# Antibody substitutions at the surface of a DUF1266 protein

The target is a DUF1266 domain-containing protein from Bacteroidota, possibly one domain of a longer chain. The binder is an antibody Fv, made of heavy and light variable domains.

Target: MLKELKSNSESYIVTCKQLWEAKIEPFEYLDYKPELQKKLEGIALNHKNQNRLSDFYQYLQEGQYWINLWTAYFLLEVFELKESDKLLGLNNEAGIIDFCFETVERNQPYLKKIIAKSNCEKWIKKKNDIQH

Starting design: VH: QVQLQESGGDLVKPGGSLRLSCAASGFTFSVYKMNWVRQAPGKGLEWLSSIFLDDILRNYADSVKGRFTISRDNAKNSLYLQMNSLRAEDTAVYYCARDVTSPFVVDGFDYWGQGTLVTVSS VL: QSALTQPPSASGSPGQSVTISCTGTSSDIGDYMYLSWYQQHPGKAPKLMIYEVSKRPSGVPDRFSGSKSGNTASLTVSGLQAEDEADYFCSSQDPPTPYVFGGGTKLTVL

Computed backbone of the complex, before any changes:
């Protein structure tokens, strides 16, 4: 846990920072994905494949470089979450799925690029239709 | 009950060093981002530094960058501030503060310690 | 100072409403909704009263409310009580630096 967590944390945070410096926002690219975004998705996938859900959702606590918004997106897109999955030790153990949707919905208006805002809005609507 | 308790404030000479500690209890320290904030006597609040859940992502105000170092020891539920090259303007009460967890990316400080006084004087 | 400007003082009588302003550049408030308000009584640590411009933490009375218009955020204290006499600070996150505080406003209850 300790060594692997620190290594993955450094890579994930650094990649979010690189995306921010390149002015790439969450939801900007849903179909064609830049190399930095593919790298970030790969890190999220590694957490899933190593059964490290609780390590990954900790990133929901950091707003810098849109880390929290990227994390909510990957939790909903990459992890096979169940309604019973909860944020253990955080936010009164709220359901992870509901927390991630709330994170995306509340932050969508603050995306700076029109395409990112529009893609996010469409994504929220599509996900709500599928989930319910 | 969430508690934060600072210690290590002292009288030091200009150019000196001091290490502040913040002991946390009543919550799972390792899953919270932590901050240092100071307040000079009769003055307002000045954010100094933040540290993520581990010690990888650290940020500093320009006024202390290069002189102060934030760190944490999650096994000891402790937050630290190493202060070097102290100046008279560093005289202040120093607070540790816990970030709030929110789905809205709101970084507010929902719990604060009582503060520890650092005085930098000849 | 940094980017957030507050009036140094404000006052009101018990039962009245008082509004404290927090003004920054357009990039500090107009582009971001990450703004908080803190109350500080003399000799005490600050207490979070408002986060995300207008949200209240559990235990904060609803007579404390926040809003934003353009480049100015406002904290309104309605039904003013003697215990509301304190210093009030706004704070905003401006990445990558997490926080900037306003200079503070001393609220006096007459």
């Amino acid at each position: 846990m300790l060594k692997e967590l620190k290594s993955n944390s450094e890579s994930y945070i650094v990649t979010c920072k690189q995306l921010w410096e390149a002015k790439i926002e969450p939801f900007e690219y849903l179909d064609y994905k830049p190399e930095l975004q593919k790298k970030l998705e790969g890190i999220a996938l590694n957490h899933k494949n190593q059964n490290r859900l609780s390590d990954f959702y900790q990133y929901l606590q950091e707003g810098q470089y849109w880390i929290n918004l990227w994390t909510a997106y990957f939790l909903l897109e990459v992890f096979e979450l169940k309604e019973s999955d909860k944020l253990l030790g955080l936010n009164n153990e709220a359901g992870i799925i509901d927390f991630c949707f709330e994170t995306v919905e509340r932050n969508q208006p603050y995306l700076k690029k029109i395409i990112a805002k529009s893609n996010c809005e469409k994504w929220i609507k599509k996900k709500n239709d599928i989930q319910h | 009950q969430v508690q934060l308790q600072e210690s290590g404030g002292d009288l030091v000479k200009p150019g000196g060093s001091l290490r502040l500690s913040c002991a946390a209890s009543g919550f799972t320290f390792s899953v919270y981002k932590m901050n240092w904030v100071r307040q000079a006597p009769g003055k307002g609040l000045e954010w100094l530094s933040s540290i993520f859940l581990d010690d990888i992502l650290r940020n500093y105000a320009d006024s202390v960058k290069g002189r102060f170092t934030i760190s944490r020891d999650n096994a000891k539920n402790s937050l630290y501030l190493q202060m070097n090259s102290l100046r008279a303007e560093d005289t202040a009460v120093y607070y540790c503060a816990r970030d709030v967890t929110s789905p809205f990316v709101v970084d507010g400080f929902d719990y604060w310690g009582q503060g520890t006084l650092v005085t930098v004087s000849s | 100072q940094s980017a957030l400007t507050q009036p140094p003082s404000a006052s009101g009588s018990p039962g009245q409403s008082v509004t404290i302003s927090c003004t920054g550049t357009s990039s500090d408030i107009g582009d971001y909704m990450y703004l908080s308000w803190y109350q500080q009584h003399p000799g005490k640590a600050p207490k979070l009263m408002i986060y995300e411009v207008s949200k209240r933490p559990s235990g904060v009375p609803d007579r404390f409310s926040g809003s934003k218009s353009g480049n100015t955020a406002s904290l309104t204290v309605s039904g003013l009580q003697a215990e509301d006499e304190a210093d009030y600070f706004c704070s905003s996150q401006d990445p990558p630096t997490p926080y900037v505080f306003g200079g503070g406003t001393k609220l006096t209850v007459l």

Numbering is sequential along each chain, with no antibody scheme applied. Antibody residues are marked heavy or light, and all others belong to the target. Every structure and outcome here comes from a structural model, so the effects are plausible predictions that no experiment has checked.

The site combines helices and loops. At the start, heavy CDR2 lies against the helix carrying Ser9 and Ile13 and the stretch from Gln58 to Gln64, where heavy Lys33 of CDR1 forms a salt bridge with Glu62. Heavy CDR3 and the light chain cover the region from Phe99 to Lys112. Each variant is made from the working design, the best so far, and compared with it.

1. Changing heavy threonine 101 to valine and heavy phenylalanine 104 to tyrosine improves predicted binding. Both sit in CDR3. Heavy Val101 grazes Gln61 and Asn91, where threonine grazed Leu90 and Asn91. Heavy Tyr104 still rests on Arg106 but leaves Glu102, and heavy Ile56 gains contact with Ile13. That added hydrophobic packing may help, though neither substitution has an obvious advantage of its own. Both are carried forward.

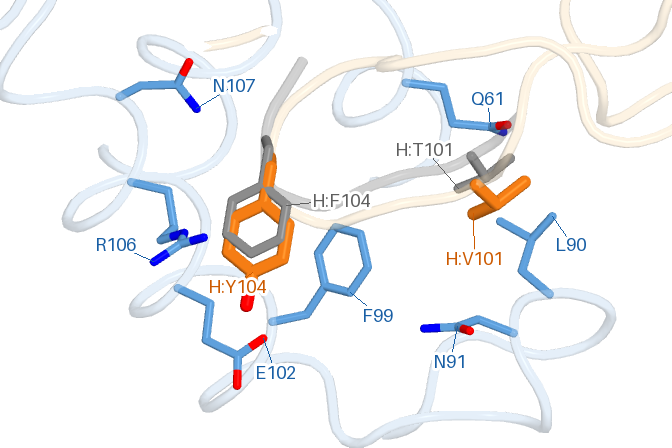
Heavy threonine 101 to valine and phenylalanine 104 to tyrosine near Asn91 and Arg106, with old side chains gray, new ones orange and target residues blue. Dashes in these pictures mark polar contacts in a single prediction; the discussion ignores those that don't recur across predictions.

2. With heavy leucine 53 to glutamate and light tyrosine 32 to glutamine, the variant is predicted to bind far worse. No reliable pose emerges. In the working design, heavy Leu53 of CDR2 packs against Gln58, while light Tyr32 of CDR1 only brushes Tyr110. A carboxylate may be costly to bury here, especially near Glu62, but the lost aromatic ring could also matter. Neither substitution is kept.

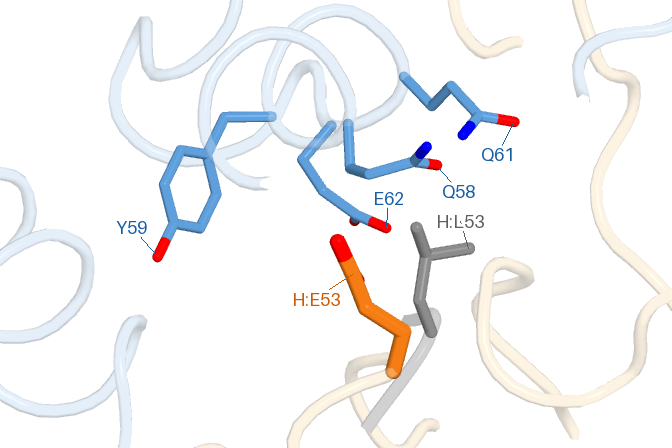
Heavy leucine 53 to glutamate, shown with Gln58, Tyr59, Gln61 and Glu62.

3. Heavy valine 31 to asparagine, heavy phenylalanine 52 to lysine and light proline 95 to leucine are together computed to be highly unfavorable. The model cannot place the antibody with confidence. Heavy Val31 ordinarily packs against Gln58 and Leu90, and heavy Phe52 against Ile13, Tyr59, Gln61 and Glu62, whereas light Pro95 has no consistent partner. Making two nonpolar contact residues polar is a plausible cause, and the working design stands.

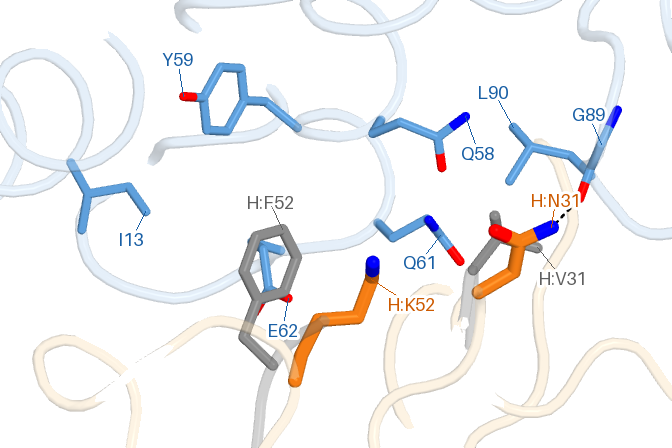
Heavy valine 31 to asparagine and phenylalanine 52 to lysine, with Ile13, Gln58, Tyr59 and Leu90.

4. When heavy lysine 33 goes to serine and heavy leucine 57 to asparagine, the modelled interaction gets much weaker. Again the pose is undetermined. Serine is too short and lacks the charge to replace the salt bridge to Glu62, and asparagine is a polar substitute for a leucine lying against Ile13, Glu62 and Tyr65. Either loss could be responsible, and both substitutions are dropped.

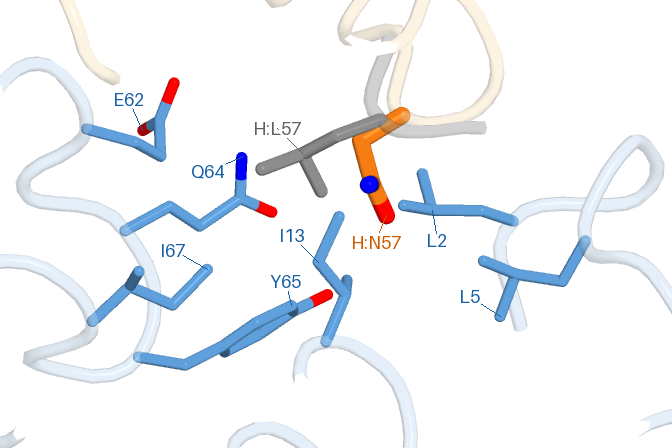
Heavy leucine 57 to asparagine, laid onto the earlier design's pose near Ile13, Glu62 and Tyr65.

5. Heavy phenylalanine 52 to tyrosine, paired with heavy asparagine 59 to glutamine, reduces predicted binding. The pose shifts. Heavy Tyr52 hydrogen-bonds to Gln64 but gives up Tyr59 and Gln61, while heavy Gln59 bonds to Tyr65 in place of Gln64. Heavy Val31 loses Leu90, heavy Ile56 loses Ile13, and heavy Asp99 comes near the like-charged Glu62. The new bonds, and a contact between light Pro95 and Trp20, apparently do not repay these costs. The pair is set aside.

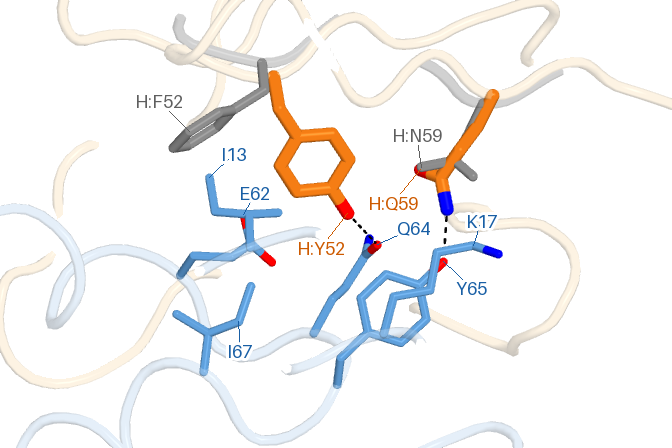
Heavy phenylalanine 52 to tyrosine and asparagine 59 to glutamine near Glu62, Gln64 and Tyr65, with the old binder laid onto the new pose.

6. The variant with heavy serine 102 to alanine and light proline 95 to glycine is inferior by the score. Locally, little changes: heavy residue 102 still skims Phe99, and light residue 95 still lacks a stable contact. Yet the pose moves, separating heavy Val31 from Leu90, heavy Phe52 from Gln61 and heavy Ile56 from Ile13. Glycine may loosen light CDR3, although its effect is not isolated. Neither substitution is retained.

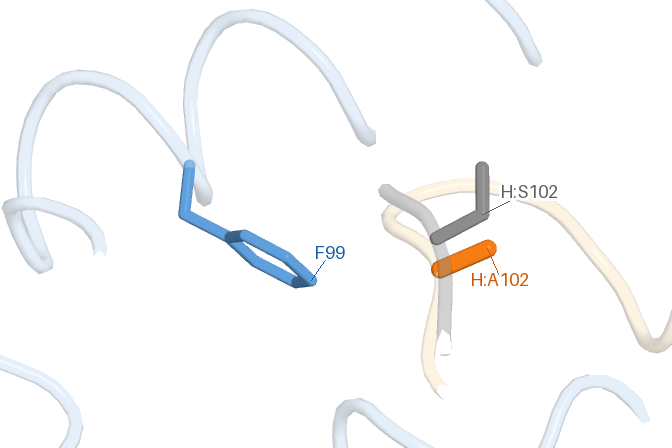
Heavy serine 102 to alanine beside Phe99.

7. Three substitutions, heavy valine 105 to threonine, light aspartate 31 to tyrosine and light proline 96 to glycine, make the modelled interaction stronger. Heavy residue 105 lets go of Gly63, but neighboring heavy Val106 now meets Gln61 and Glu62. Light Tyr31 packs against Lys112, where aspartate only grazed Tyr110, and light residue 96 stays marginal to Trp20. Heavy Ile56 also gains Lys6. These additions may outweigh the packing lost by heavy Val31 and heavy Phe52. All three join the working design.

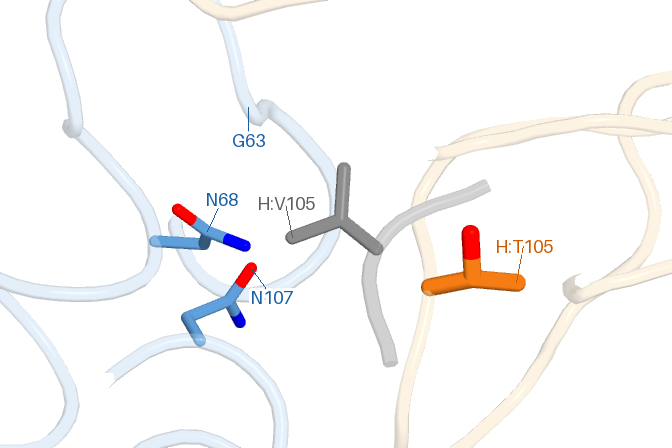
Heavy valine 105 to threonine, shown with Gly63, Asn68 and Asn107.

8. Substituting heavy leucine 53 to proline and light methionine 33 to proline greatly improves predicted binding. Each keeps its predecessor's partner, Gln58 for the heavy residue and Tyr110 for the light. Elsewhere, heavy CDR1 settles onto a target loop, with heavy Thr28 against Gly89 and heavy Val31 and heavy Tyr32 against Leu90. Some contacts with Glu62, Gln64 and Asn107 are lost. Proline restricts the backbone, so one or both substitutions may hold a loop in a shape that fits. Both are adopted.

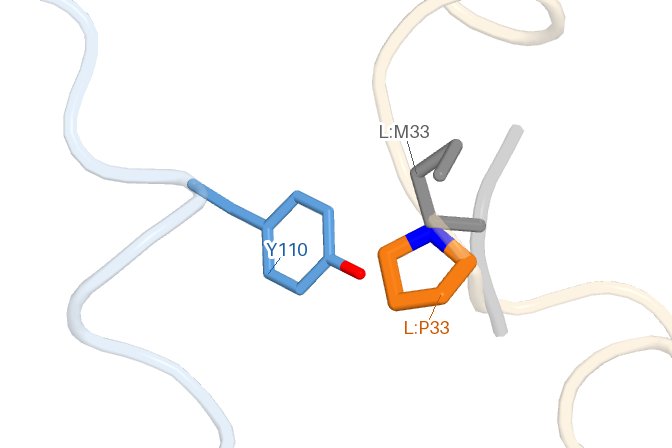
Light methionine 33 to proline next to Tyr110.

9. With heavy phenylalanine 52 to leucine and heavy valine 100 to phenylalanine, the antibody is predicted to bind better. Heavy Leu52 retains only Tyr59 among the ring's former partners, and heavy Phe100 just reaches Asn91, where valine had no regular contact. Meanwhile heavy Lys33 gains a hydrogen bond to the Gln61 backbone and heavy Asn59 recovers its bond to Gln64, although heavy Leu57 loses packing. A smaller nonpolar residue at heavy 52 may let these polar groups seat more closely. The pair is carried forward.

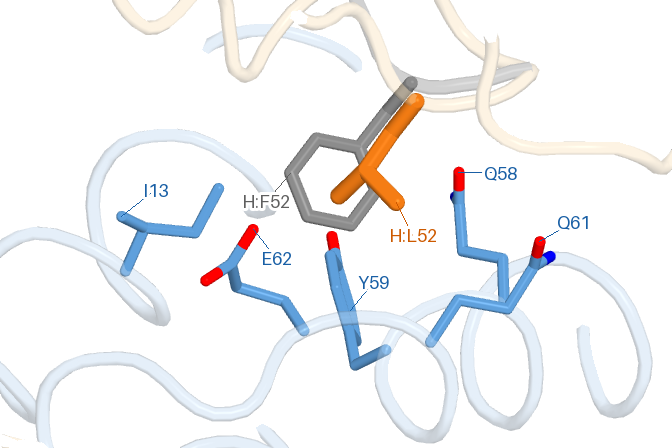
Heavy phenylalanine 52 to leucine among Ile13, Gln58, Tyr59, Gln61 and Glu62.

10. Heavy proline 103 to lysine and light threonine 97 to asparagine leave predicted binding essentially unchanged. The proline packs against Asn92, whereas the lysine makes only glancing contact with Asn91, Ala94 and Phe99 and finds no salt bridge. Light residue 97 brushes Gln64 in either form. Both CDR3 positions seem tolerant, and the working design stays.

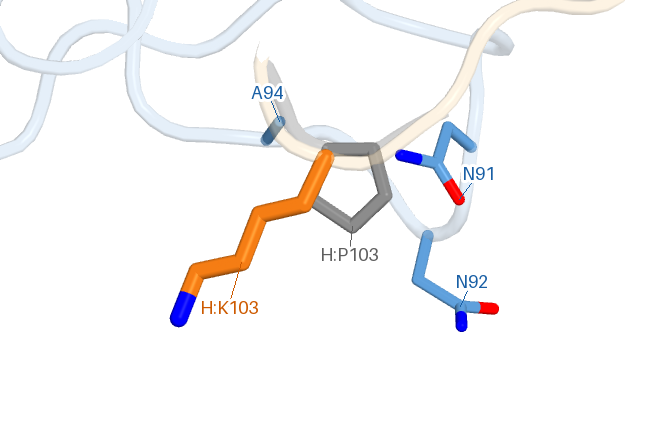
Heavy proline 103 to lysine near Asn91, Asn92 and Ala94.

11. Combining heavy proline 103 to lysine with light glutamine 93 to tryptophan is computed to be about neutral. The lysine again leaves Asn92. Light Trp93 trades a hydrogen bond with Glu62 for packing against Gly63, and heavy Asn59 picks up a bond to Glu62. Light CDR1 gains contact with Lys112 but loses contacts with Asn68, Arg106 and Asn107. The exchanges appear to cancel, and neither substitution is kept.

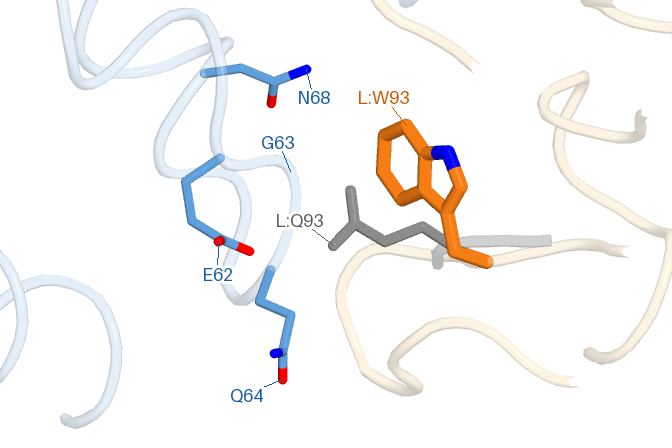
Light glutamine 93 to tryptophan, with Glu62, Gly63, Gln64 and Asn68.

12. After heavy threonine 105 to phenylalanine and heavy valine 106 to proline, the modelled interaction is about as strong as before. The phenylalanine reaches Gly63 and Trp66, where threonine only grazed Phe99, and the proline extends packing from Gln61 to Glu62 and Gly63. However, heavy Val101 loses its backbone bond to Asn91, heavy Tyr104 leaves Glu102, and light Pro33 leaves Arg106. Extra packing seems to come at the neighbors' expense, and the working design remains.

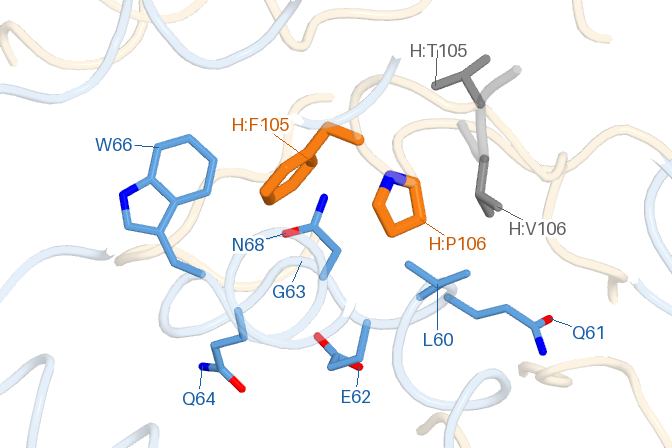
Heavy threonine 105 to phenylalanine and valine 106 to proline, with Gln61, Glu62, Gly63 and Trp66.

13. Light tyrosine 32 to phenylalanine and light tyrosine 34 to methionine make little difference to predicted binding. Light Phe32 preserves the packing against Trp66 and Tyr110, suggesting that the hydroxyl is dispensable. Light Met34 gives up hydrogen bonds to Asn68 and Asn107 and only skims Gly63 and Asn68. The contacts do not explain why this costs so little. Both tyrosines stay.

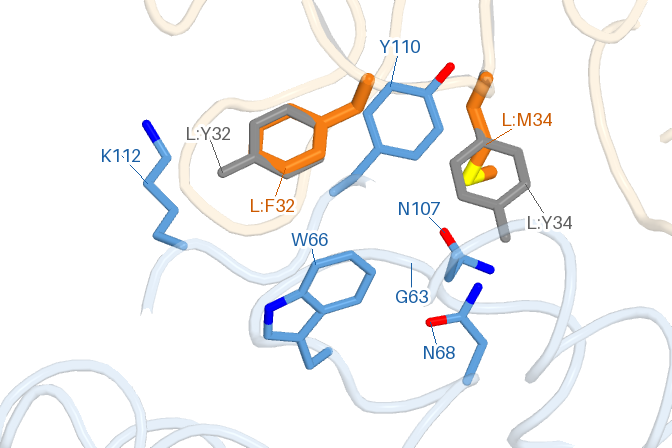
Light tyrosine 32 to phenylalanine and tyrosine 34 to methionine, with Trp66, Asn68, Asn107 and Tyr110.

14. Heavy valine 31 to phenylalanine, heavy lysine 33 to arginine and light proline 95 to serine give a variant predicted to bind worse. The arginine keeps the bonds to Gln61 and Glu62, the serine keeps the contacts with Trp20, Tyr65 and Trp66, and the phenylalanine adds Ser54 and Leu88. The losses fall in heavy CDR2: hydrogen bonds from heavy Asp54 to Gln58 and heavy Asn59 to Gln64, and packing of heavy Ile56 against Lys6. Bulkier CDR1 residues may displace that loop, or serine may relax light CDR3. None is adopted.

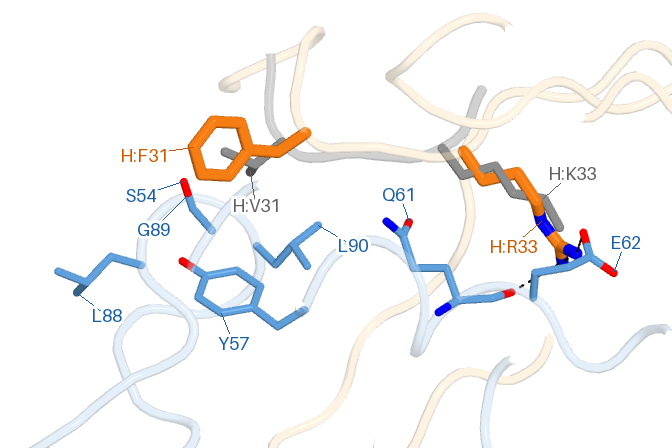
Heavy valine 31 to phenylalanine and lysine 33 to arginine near Ser54, Gln61, Glu62, Leu88 and Leu90.

The best design overall is variant 9, which has a confidently modelled interface and is predicted to bind far better than the start. It carries heavy Leu52, Pro53, Phe100, Val101, Tyr104 and Thr105, and light Tyr31, Pro33 and Gly96.

Final design: VH: QVQLQESGGDLVKPGGSLRLSCAASGFTFSVYKMNWVRQAPGKGLEWLSSILPDDILRNYADSVKGRFTISRDNAKNSLYLQMNSLRAEDTAVYYCARDFVSPYTVDGFDYWGQGTLVTVSS VL: QSALTQPPSASGSPGQSVTISCTGTSSDIGYYPYLSWYQQHPGKAPKLMIYEVSKRPSGVPDRFSGSKSGNTASLTVSGLQAEDEADYFCSSQDPGTPYVFGGGTKLTVL

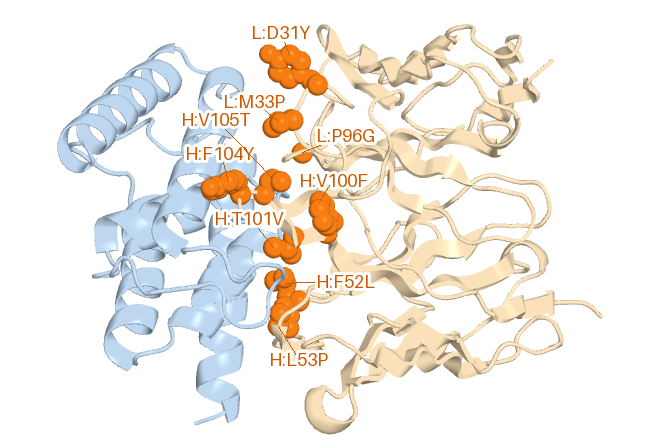
The final complex, with the target pale blue, the binder pale orange and side chains that differ from the start as orange spheres.

The predictions favor a binder that grips Gln61 and Glu62 through heavy Lys33 and surrounds that polar contact with compact nonpolar residues. These are heavy Val31 on Gly89 and Leu90, heavy Leu52 on Tyr59, heavy Pro53 on Gln58, and heavy Ile56 and Leu57 along the first helix. Heavy Asp54 and Asn59 add hydrogen bonds to Gln58 and Gln64. On the light chain, the favored arrangement places rings at positions 31 to 33 against Tyr110, Glu52 opposite Arg106, and proline at position 95 beside Trp20 and Trp66.

Heavy 103, 105 and 106 and light 34, 93 and 97 appear more permissive. The predictions argue against polar or charged replacements at heavy 31, 52, 53 and 57, against replacing heavy Lys33 or light Pro95, and against bulk that gains local contacts while disturbing nearby hydrogen bonds. Because the substitutions always come in groups, these preferences remain inferences about each position.